Student: The target is an adenylate/guanylate cyclase domain-containing protein from Actinomycetota, possibly just one domain of it.

Its sequence is: MDSTPLAAAVGDTSWADLIKSHERQIRQITDSHGGSVVKFLGDGSMLAFESAREAVRAAVGIRKSTPEESFGLRIGIHTGEVVRTGDDLYGMTVNKAARVASAAKAGQIMITSTTRDLVGSMEGIAFGQPTNVALKGLPDTHQIIPIEAL

The starting minibinder, 63 residues long, is: MSREERLERRIREYLPDFAEWVDRVLRRRRRRRGGGSDRARFYFVQILYEDEEERRRRRRRRR

Modelled complex:
């Protein structure tokens, strides 16, 4: 059963208040790292950054500011490239980011190997063991790496 | 609606806002550079909430 049972179990007003409060936290953290909120959907959100290191720091900050008893967050980080002059494959970028987040367990941040390569080492951030996963709707397997909680 | 169907719906819902955001950023970069870049690289953070049923199961396992 994959409905939205949290809203049903707690009541729409209480869940809506919890989500709105969390969305304010996400926006504040995102802004502090130079990013933008692309969209909040109530059951998730998409953020965009122009720096891979800032994307990682924002994701880690959001996890740290979110108690697990409040929300279990599944977070995915992926790099997208857009060509100004033509038909851009926006769908591939959004799809892959969402699928990487869906492959994460609650409390995990998973980053694609291409993004991992771009960030290099970061003080205070540890990366765990890579895994290869099949992502529905995408060809081939993809390597994703967890960002450890420190 | 299944978890997969919800995920596919989220992907569709994000696309228009994502495209608009990309257009704004590329337009801003062109003005700053006086000719623009042919390519831009962006980094995306997707957040999904665990539903209540999943949370209850996780808490029982970690007790």
């Amino acid at each position: 059963m994959d409905s939205t049972p949290l809203a049903a179990a707690v009541g729409d007003t209480s869940w809506a208040d919890l989500i709105k409060s969390h969305e304010r936290q996400i926006r504040q953290i995102t802004d502090s790292h130079g990013g933008s909120v692309v969209k909040f959907l109530g059951d998730g959100s998409m953020l965009a950054f122009e720096s891979a290191r800032e994307a990682v720091r924002a994701a880690v900050g959001i996890r740290k500011s979110t108690p697990e008893e409040s929300f279990g967050l599944r977070i995915g980080i992926h790099t997208g490239e857009v060509v100004r002059t033509g038909d851009d494959l926006y769908g591939m970028t959004v799809n892959k980011a969402a699928r990487v987040a869906s492959a994460a367990k609650a409390g995990q941040i998973m980053i694609t190997s291409t993004t991992r390569d771009l960030v290099g080492s970061m003080e205070g951030i540890a990366f765990g063991q890579p895994t290869n996963v099949a992502l529905k709707g995408l060809p081939d397997t993809h390597q994703i790496i967890p960002i450890e909680a420190l | 609606m299944s978890r997969e169907e919800r995920l596919e719906r989220r992907i569709r819902e994000y696309l228009p806002d994502f495209a608009e955001w990309v257009d704004r950023v590329l337009r801003r970069r062109r003005r700053r550079r006086g000719g623009g870049s042919d390519r831009a690289r962006f980094y995306f953070v997707q957040i999904l909430y665990e539903d209540e049923e999943e949370r209850r199961r996780r808490r029982r396992r970690r007790r």

What does the site look like?

Tutor: It spans strands, helices and loops. The binder threads a strand between target strands, pairing backbones on both sides. Its first helix covers a largely hydrophobic surface, and its second reaches a target loop. Every gain, loss or neutral effect here is a computational estimate, as is every structure, and none is measured.

Student: How does a candidate with the binder mutations L15I and D17Q fare?

Tutor: It ranks level with the start, which remains the current lead. In the first helix, Ile15 keeps target Val94 and trades Tyr90 for Gly91. Gln17 still touches target Lys39 without the salt bridge, suggesting that this charge pair is dispensable.

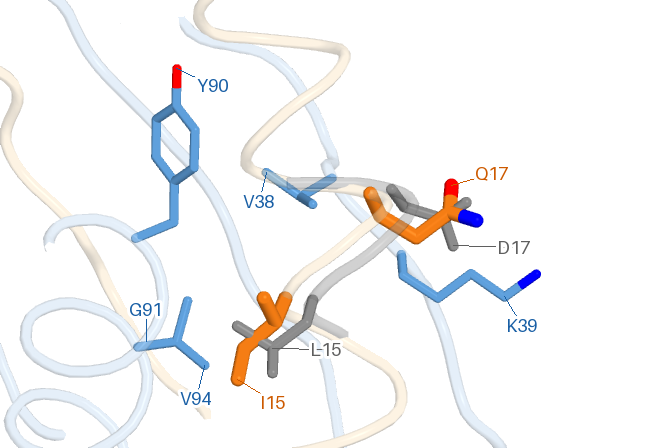
L15I and D17Q near target Lys39, Tyr90 and Val94, with old side chains gray, new ones orange and target residues blue. Only one of the repeated predictions is pictured each time, with dashes for its possible hydrogen bonds; the text counts only contacts that most of the models share.

Student: What about D51S with R59A?

Tutor: The pair is predicted to be neutral. Binder loop residue 51 goes from no stable contact to grazing target Trp15, while Ala59 in the second helix gives up a hydrogen bond to the backbone of target Glu69.

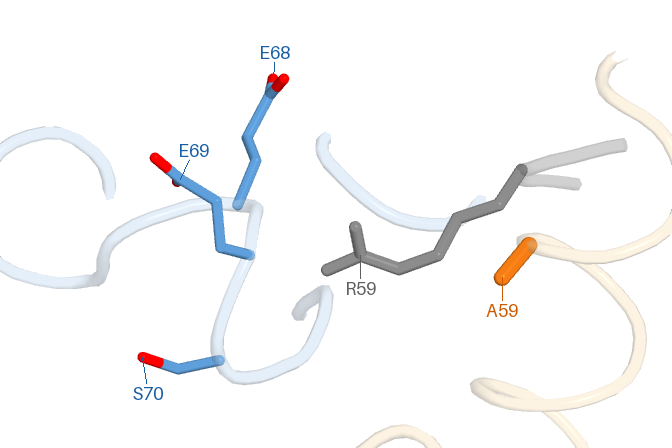
R59A beside target Glu68, Glu69 and Ser70.

Student: And E13W, Y14I and D38W together?

Tutor: The ranking hardly moves. In the first helix, Ile14 loses tyrosine's hydrogen bond to the target Ser45 backbone but retains hydrophobic contact with Leu41, Met46 and Val94. Trp13 adds packing against target Lys39, and loop residue Trp38 against target Arg84.

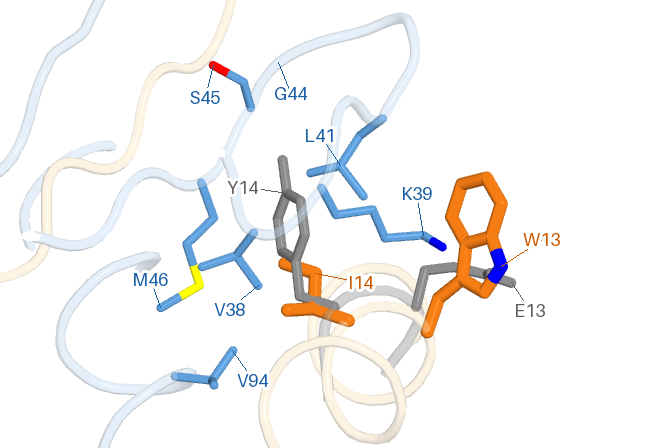
Y14I and E13W with target Lys39, Leu41, Met46 and Val94.

Student: What do R3D and E50D do?

Tutor: Their predicted effect is neutral. Asp3 removes a positive charge near target Arg74, and binder Asp50 preserves the backbone bond to target Gly72. Any relief from repulsion may be offset by the second helix losing hydrogen bonds.

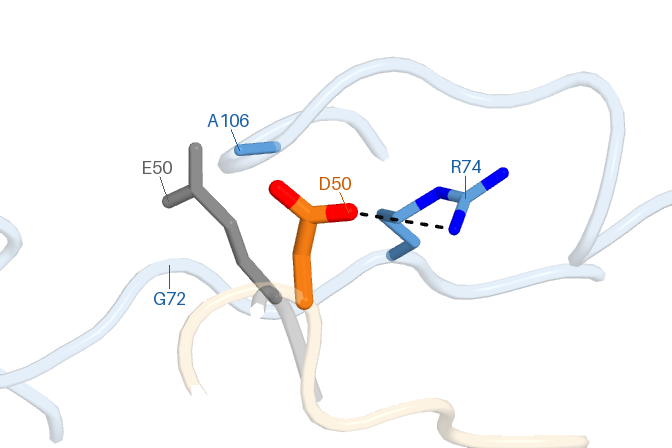
E50D near target Gly72 and Arg74.

Student: How about Y14W with E50S?

Tutor: This candidate ranks about the same. Trp14 covers much the same target patch as tyrosine, without the bond to Ser45. Binder Ser50 packs less on target Gly72 but keeps their backbone bond, which needs no particular side chain.

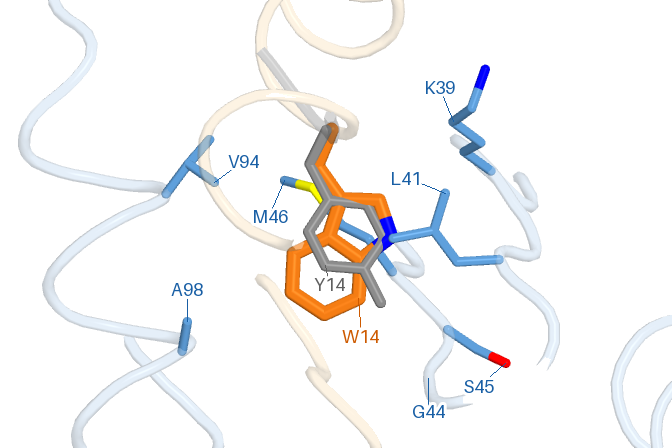
Y14W among target Lys39, Leu41, Met46 and Val94.

Student: What happens with R10T alone?

Tutor: It is predicted to be neutral. Arg10 in the first helix rests on target Leu41 and forms a salt bridge with Asp43, whereas the shorter threonine only brushes them. That bridge also seems expendable.

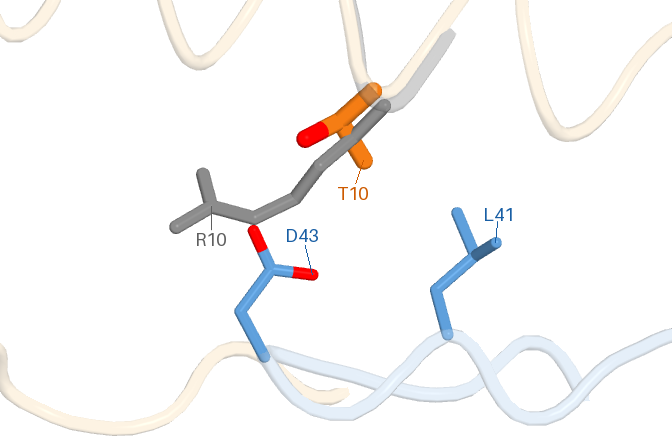
R10T beside target Leu41 and Asp43.

Student: And F18D with R55E?

Tutor: That ranks worse. Phe18 in the first helix nestles among target Met46, Tyr90, Thr93 and Val94, and aspartate retains only Tyr90. Glu55 exchanges hydrogen bonds to the backbones of target Glu69 and Ser70 for contact with Trp15. A charge on the hydrophobic patch is the likelier cost, though neither mutation is isolated.

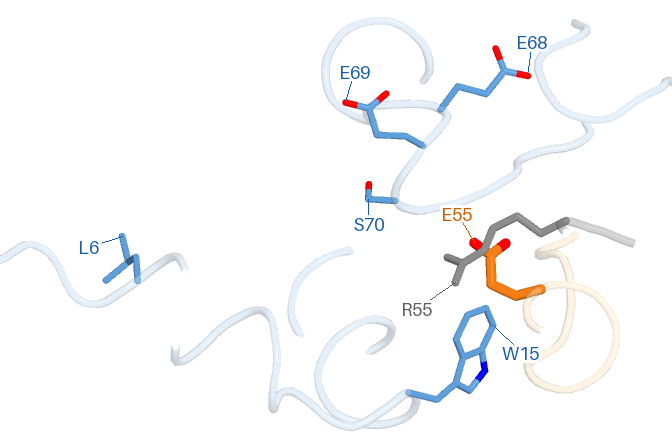
R55E with target Trp15, Glu69 and Ser70.

Student: What comes of E8K, Y49G and E53R?

Tutor: Together they are predicted to be neutral. Binder position 8 hardly reaches the target, and 53 has no lasting contact. Yet Gly49, at the strand's end, gives up tyrosine's extensive packing on target residues including Ile19, Phe71 and Leu73. The contacts do not explain this tolerance.

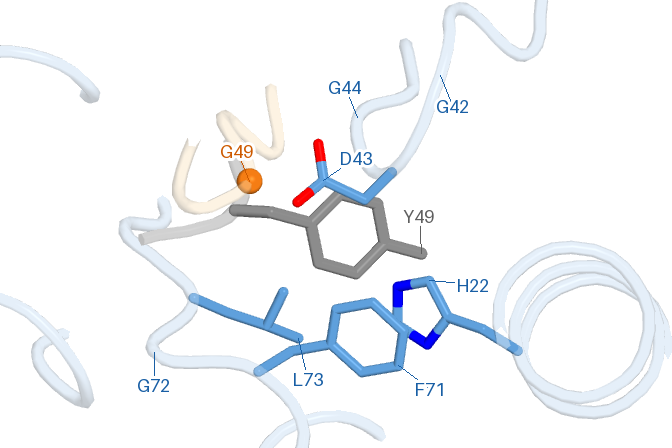
Y49G near target His22, Asp43, Phe71 and Leu73.

Student: What does V45I do?

Tutor: It ranks better and becomes the current lead. This strand residue keeps its backbone bond to target Leu47 and its packing on Leu47, Phe49 and Ala55, and now reaches Ala59 too. The extra carbon probably fills spare hydrophobic space while preserving the beta-branched shape that suits strands.

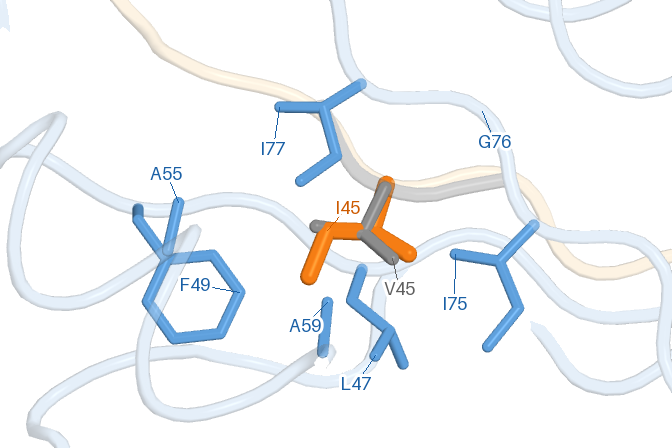
V45I among target Leu47, Phe49, Ala55 and Ala59.

Student: On that lead, how do E4Q and R39V fare?

Tutor: The predicted effect is strongly negative. Gln4 reduces a salt bridge with target Arg99 to a hydrogen bond. At the strand's start, Val39 keeps target Val83 but loses the salt bridge to Glu81, which binder Arg41 picks up. One or both original pairs may matter, but their effects cannot be separated.

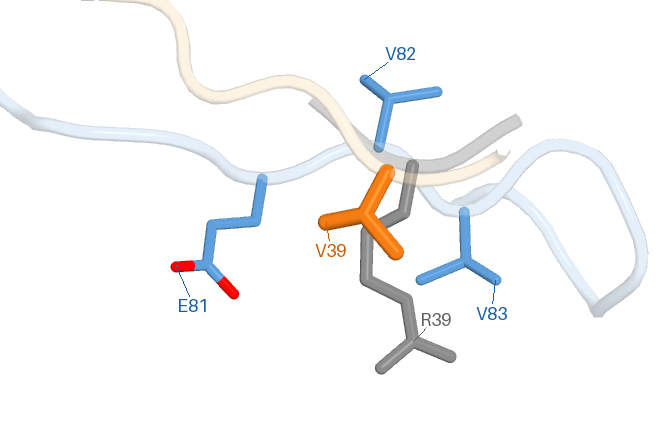
R39V beside target Glu81, Val82 and Val83.

Student: What about L26F, D38E and L48I?

Tutor: The combination is predicted to be beneficial, and all three enter the current lead. Leu26 in the first helix only skims target Arg84, whereas phenylalanine lies against both Val82 and Arg84. Glu38 retains the backbone bond to target Arg84, and strand residue Ile48 still meets target Ala101 and Ser102. The larger ring plausibly helps, but the credit belongs to the set.

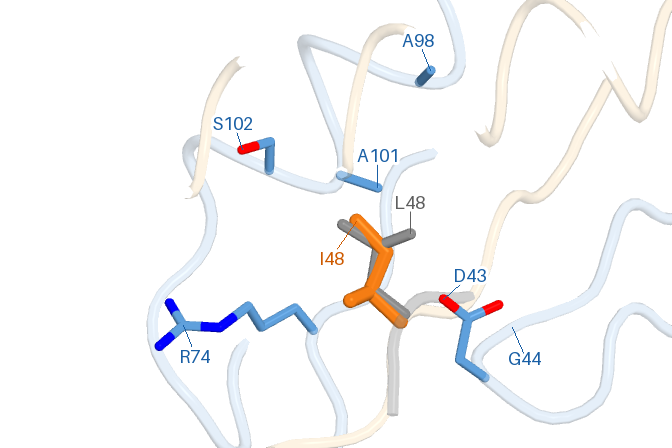
L48I with target Arg74, Ala101 and Ser102.

Student: And Y14F by itself?

Tutor: It ranks worse. Phenylalanine keeps most of the packing but lacks the hydroxyl that bonds to the target Ser45 backbone. The neutral candidates with isoleucine or tryptophan also lack that bond, so its loss is an incomplete explanation. Binder Arg10 and Glu13 also lose contact with target Leu41, which may contribute.

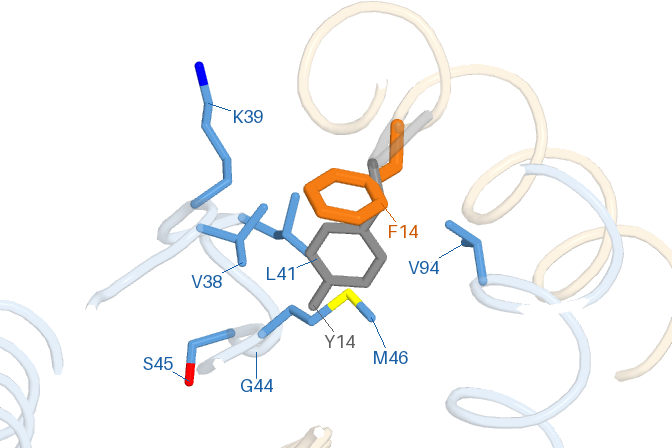
Y14F near target Leu41, Ser45, Met46 and Val94.

Student: How does I47S with R58N compare?

Tutor: It ranks far worse. Ile47 points from the strand toward target Ile26 and Ile62. Serine loses both and adds hydrogen bonds to target Ser45, probably poor compensation for an emptied hydrophobic pocket. Asn58 also loses a bond to the target Glu68 backbone, although an earlier neutral candidate does too, so suspicion falls mainly on Ser47.

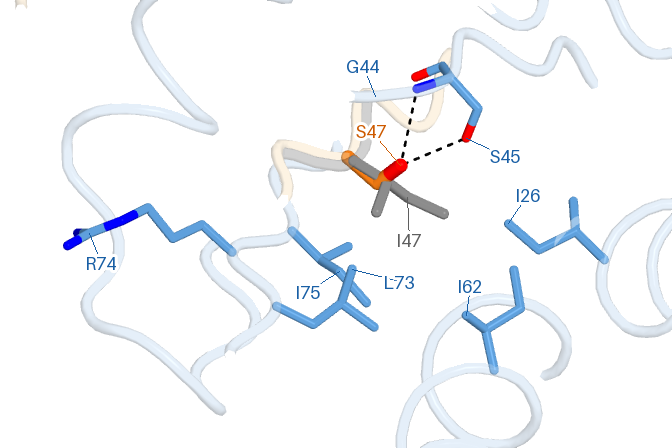
I47S among target Ile26, Ser45 and Ile62.

Student: What is the effect of R29N?

Tutor: The ranking is essentially unchanged. Arg29 in the first helix forms a salt bridge with target Glu50, while asparagine finds no stable partner. Binder Arg28 pairs with the same glutamate, perhaps making Arg29 redundant.

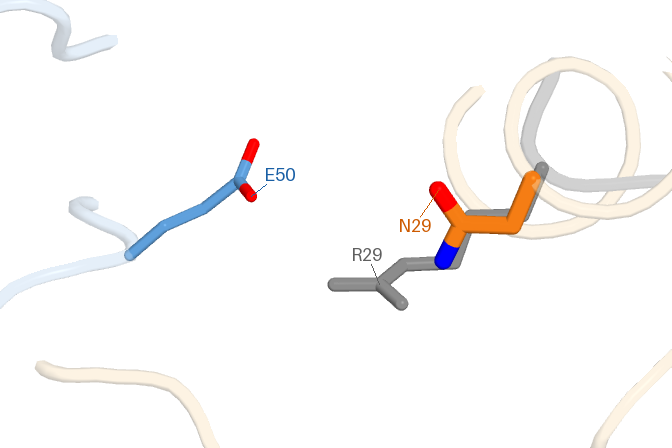
R29N beside target Glu50.

Student: And R10Y with Y43D?

Tutor: These are predicted to be deleterious. Tyr10 keeps target Leu41 but loses the salt bridge to target Asp43. On the binder strand, the new aspartate loses target Leu118 and gains hydrogen bonds to Ser51, Ala52 and Thr79. Those may not repay the cost of partly burying a charge, though Tyr10 could share the blame.

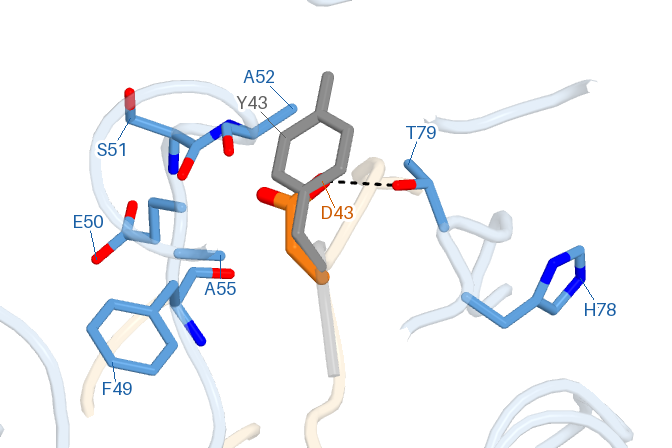
Y43D with target Phe49, Ser51, Ala52 and Thr79.

Student: What do I11F and Q46R give?

Tutor: Their predicted effect is neutral. Binder residue 11 leaves target Val94, Asn95 and Ala98 for a patch around Tyr90, suggesting that the first helix shifts. On the strand, Arg46 keeps the backbone bond to target Gly76 and additionally reaches Leu41 and Ala101. Different contacts need not be better ones.

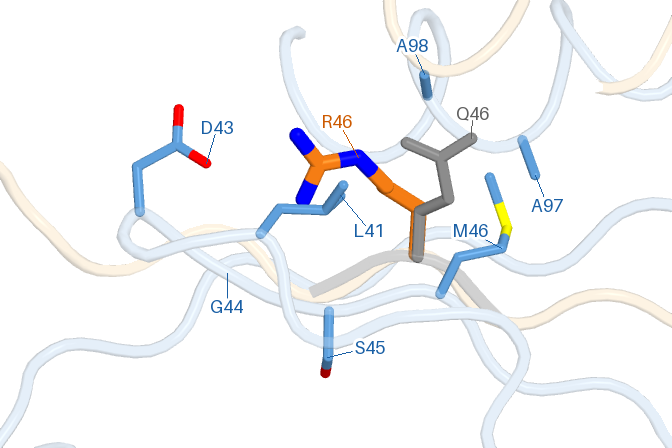
Q46R near target Leu41, Met46, Ala97 and Ala98.

Student: How about L7I with F44V?

Tutor: The predicted effect is positive, and both join the current lead. Ile7 in the first helix keeps target Arg99 and Ser102 but leaves Ala98. Val44 retains target Met46, Thr93 and the backbone bond to His78, while shedding Ala48, Gly80 and Val82. Valine's preference for strands may help, but the contacts alone do not account for the gain.

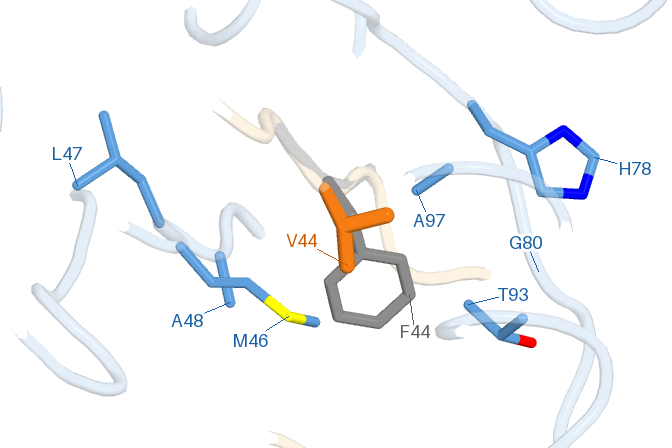
F44V among target Met46, Ala48, His78 and Thr93.

Student: What happens when Y14F comes with Y43A?

Tutor: This candidate ranks better, so both are carried forward. Phe14 again lacks the bond to target Ser45. Ala43 keeps its backbone pairing with target Phe49 but now packs only against Ala52. Since Y14F alone ranks worse on an earlier lead, a small, uncharged residue at 43 may supply the benefit, although the background has also changed.

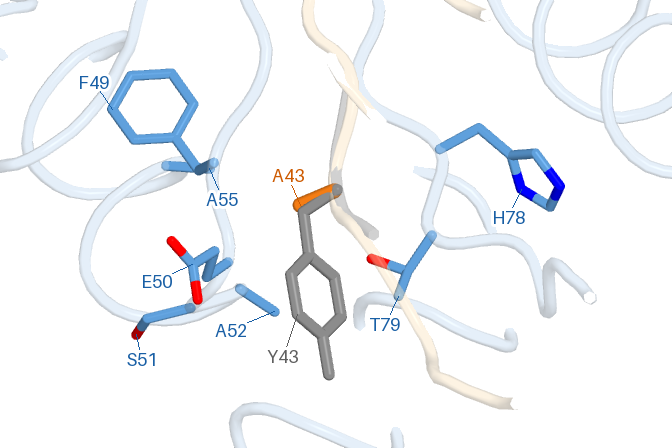
Y43A beside target Phe49, Ala52 and Thr79.

Student: And D51S on its own?

Tutor: It is predicted to be neutral, and the current lead stands. Aspartate and serine both make only glancing contact with target Trp15, so this loop side chain appears to contribute little.

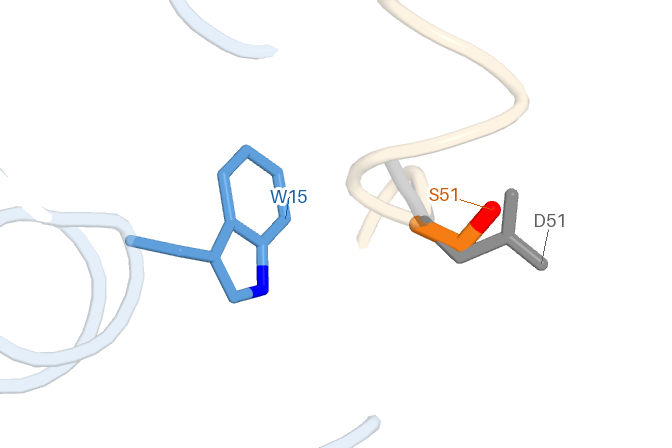
D51S near target Trp15.

Student: Which design is best overall?

Tutor: The one carrying L7I, Y14F, L26F, D38E, Y43A, F44V, V45I and L48I. It ranks far better than the start, and its interface is predicted with confidence.

Its sequence is: MSREERIERRIREFLPDFAEWVDRVFRRRRRRRGGGSERARFAVIQIIYEDEEERRRRRRRRR

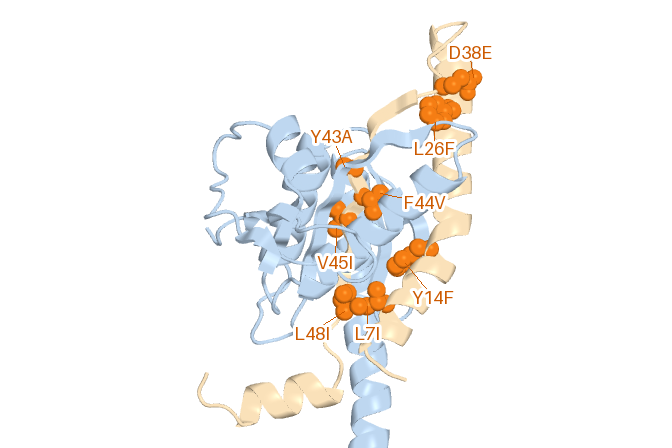
The final complex, with the target pale blue, the binder pale orange and side chains that differ from the start as orange spheres.

Student: So what does this target want from a binder?

Tutor: The predictions favor a strand, binder residues 39 to 49, paired through its backbone on both sides and anchored by branched hydrophobic side chains. Isoleucine at 45, reaching target Ala59, is the only gain isolated by a single mutation, and Ile47 appears important against target Ile26 and Ile62. Ala43, Val44 and Ile48 are favored within combinations, so the strand does not seem to need bulk everywhere.

On the first helix, they favor hydrophobic cover: Phe18 over target Met46 and Val94, a sizeable hydrophobic residue at 14, and possibly Phe26 against target Val82 and Arg84. They also favor keeping binder Glu4 and Arg39 opposite target Arg99 and Glu81.

The changes to avoid, all judged from paired mutations, are aspartate at binder position 18 or 43, serine at 47, and removing the charges at 4 and 39 together. Y14F alone is also unfavorable where it is tried. Binder positions 17, 29, 50 and 51, and even the well-packed 49, appear more forgiving.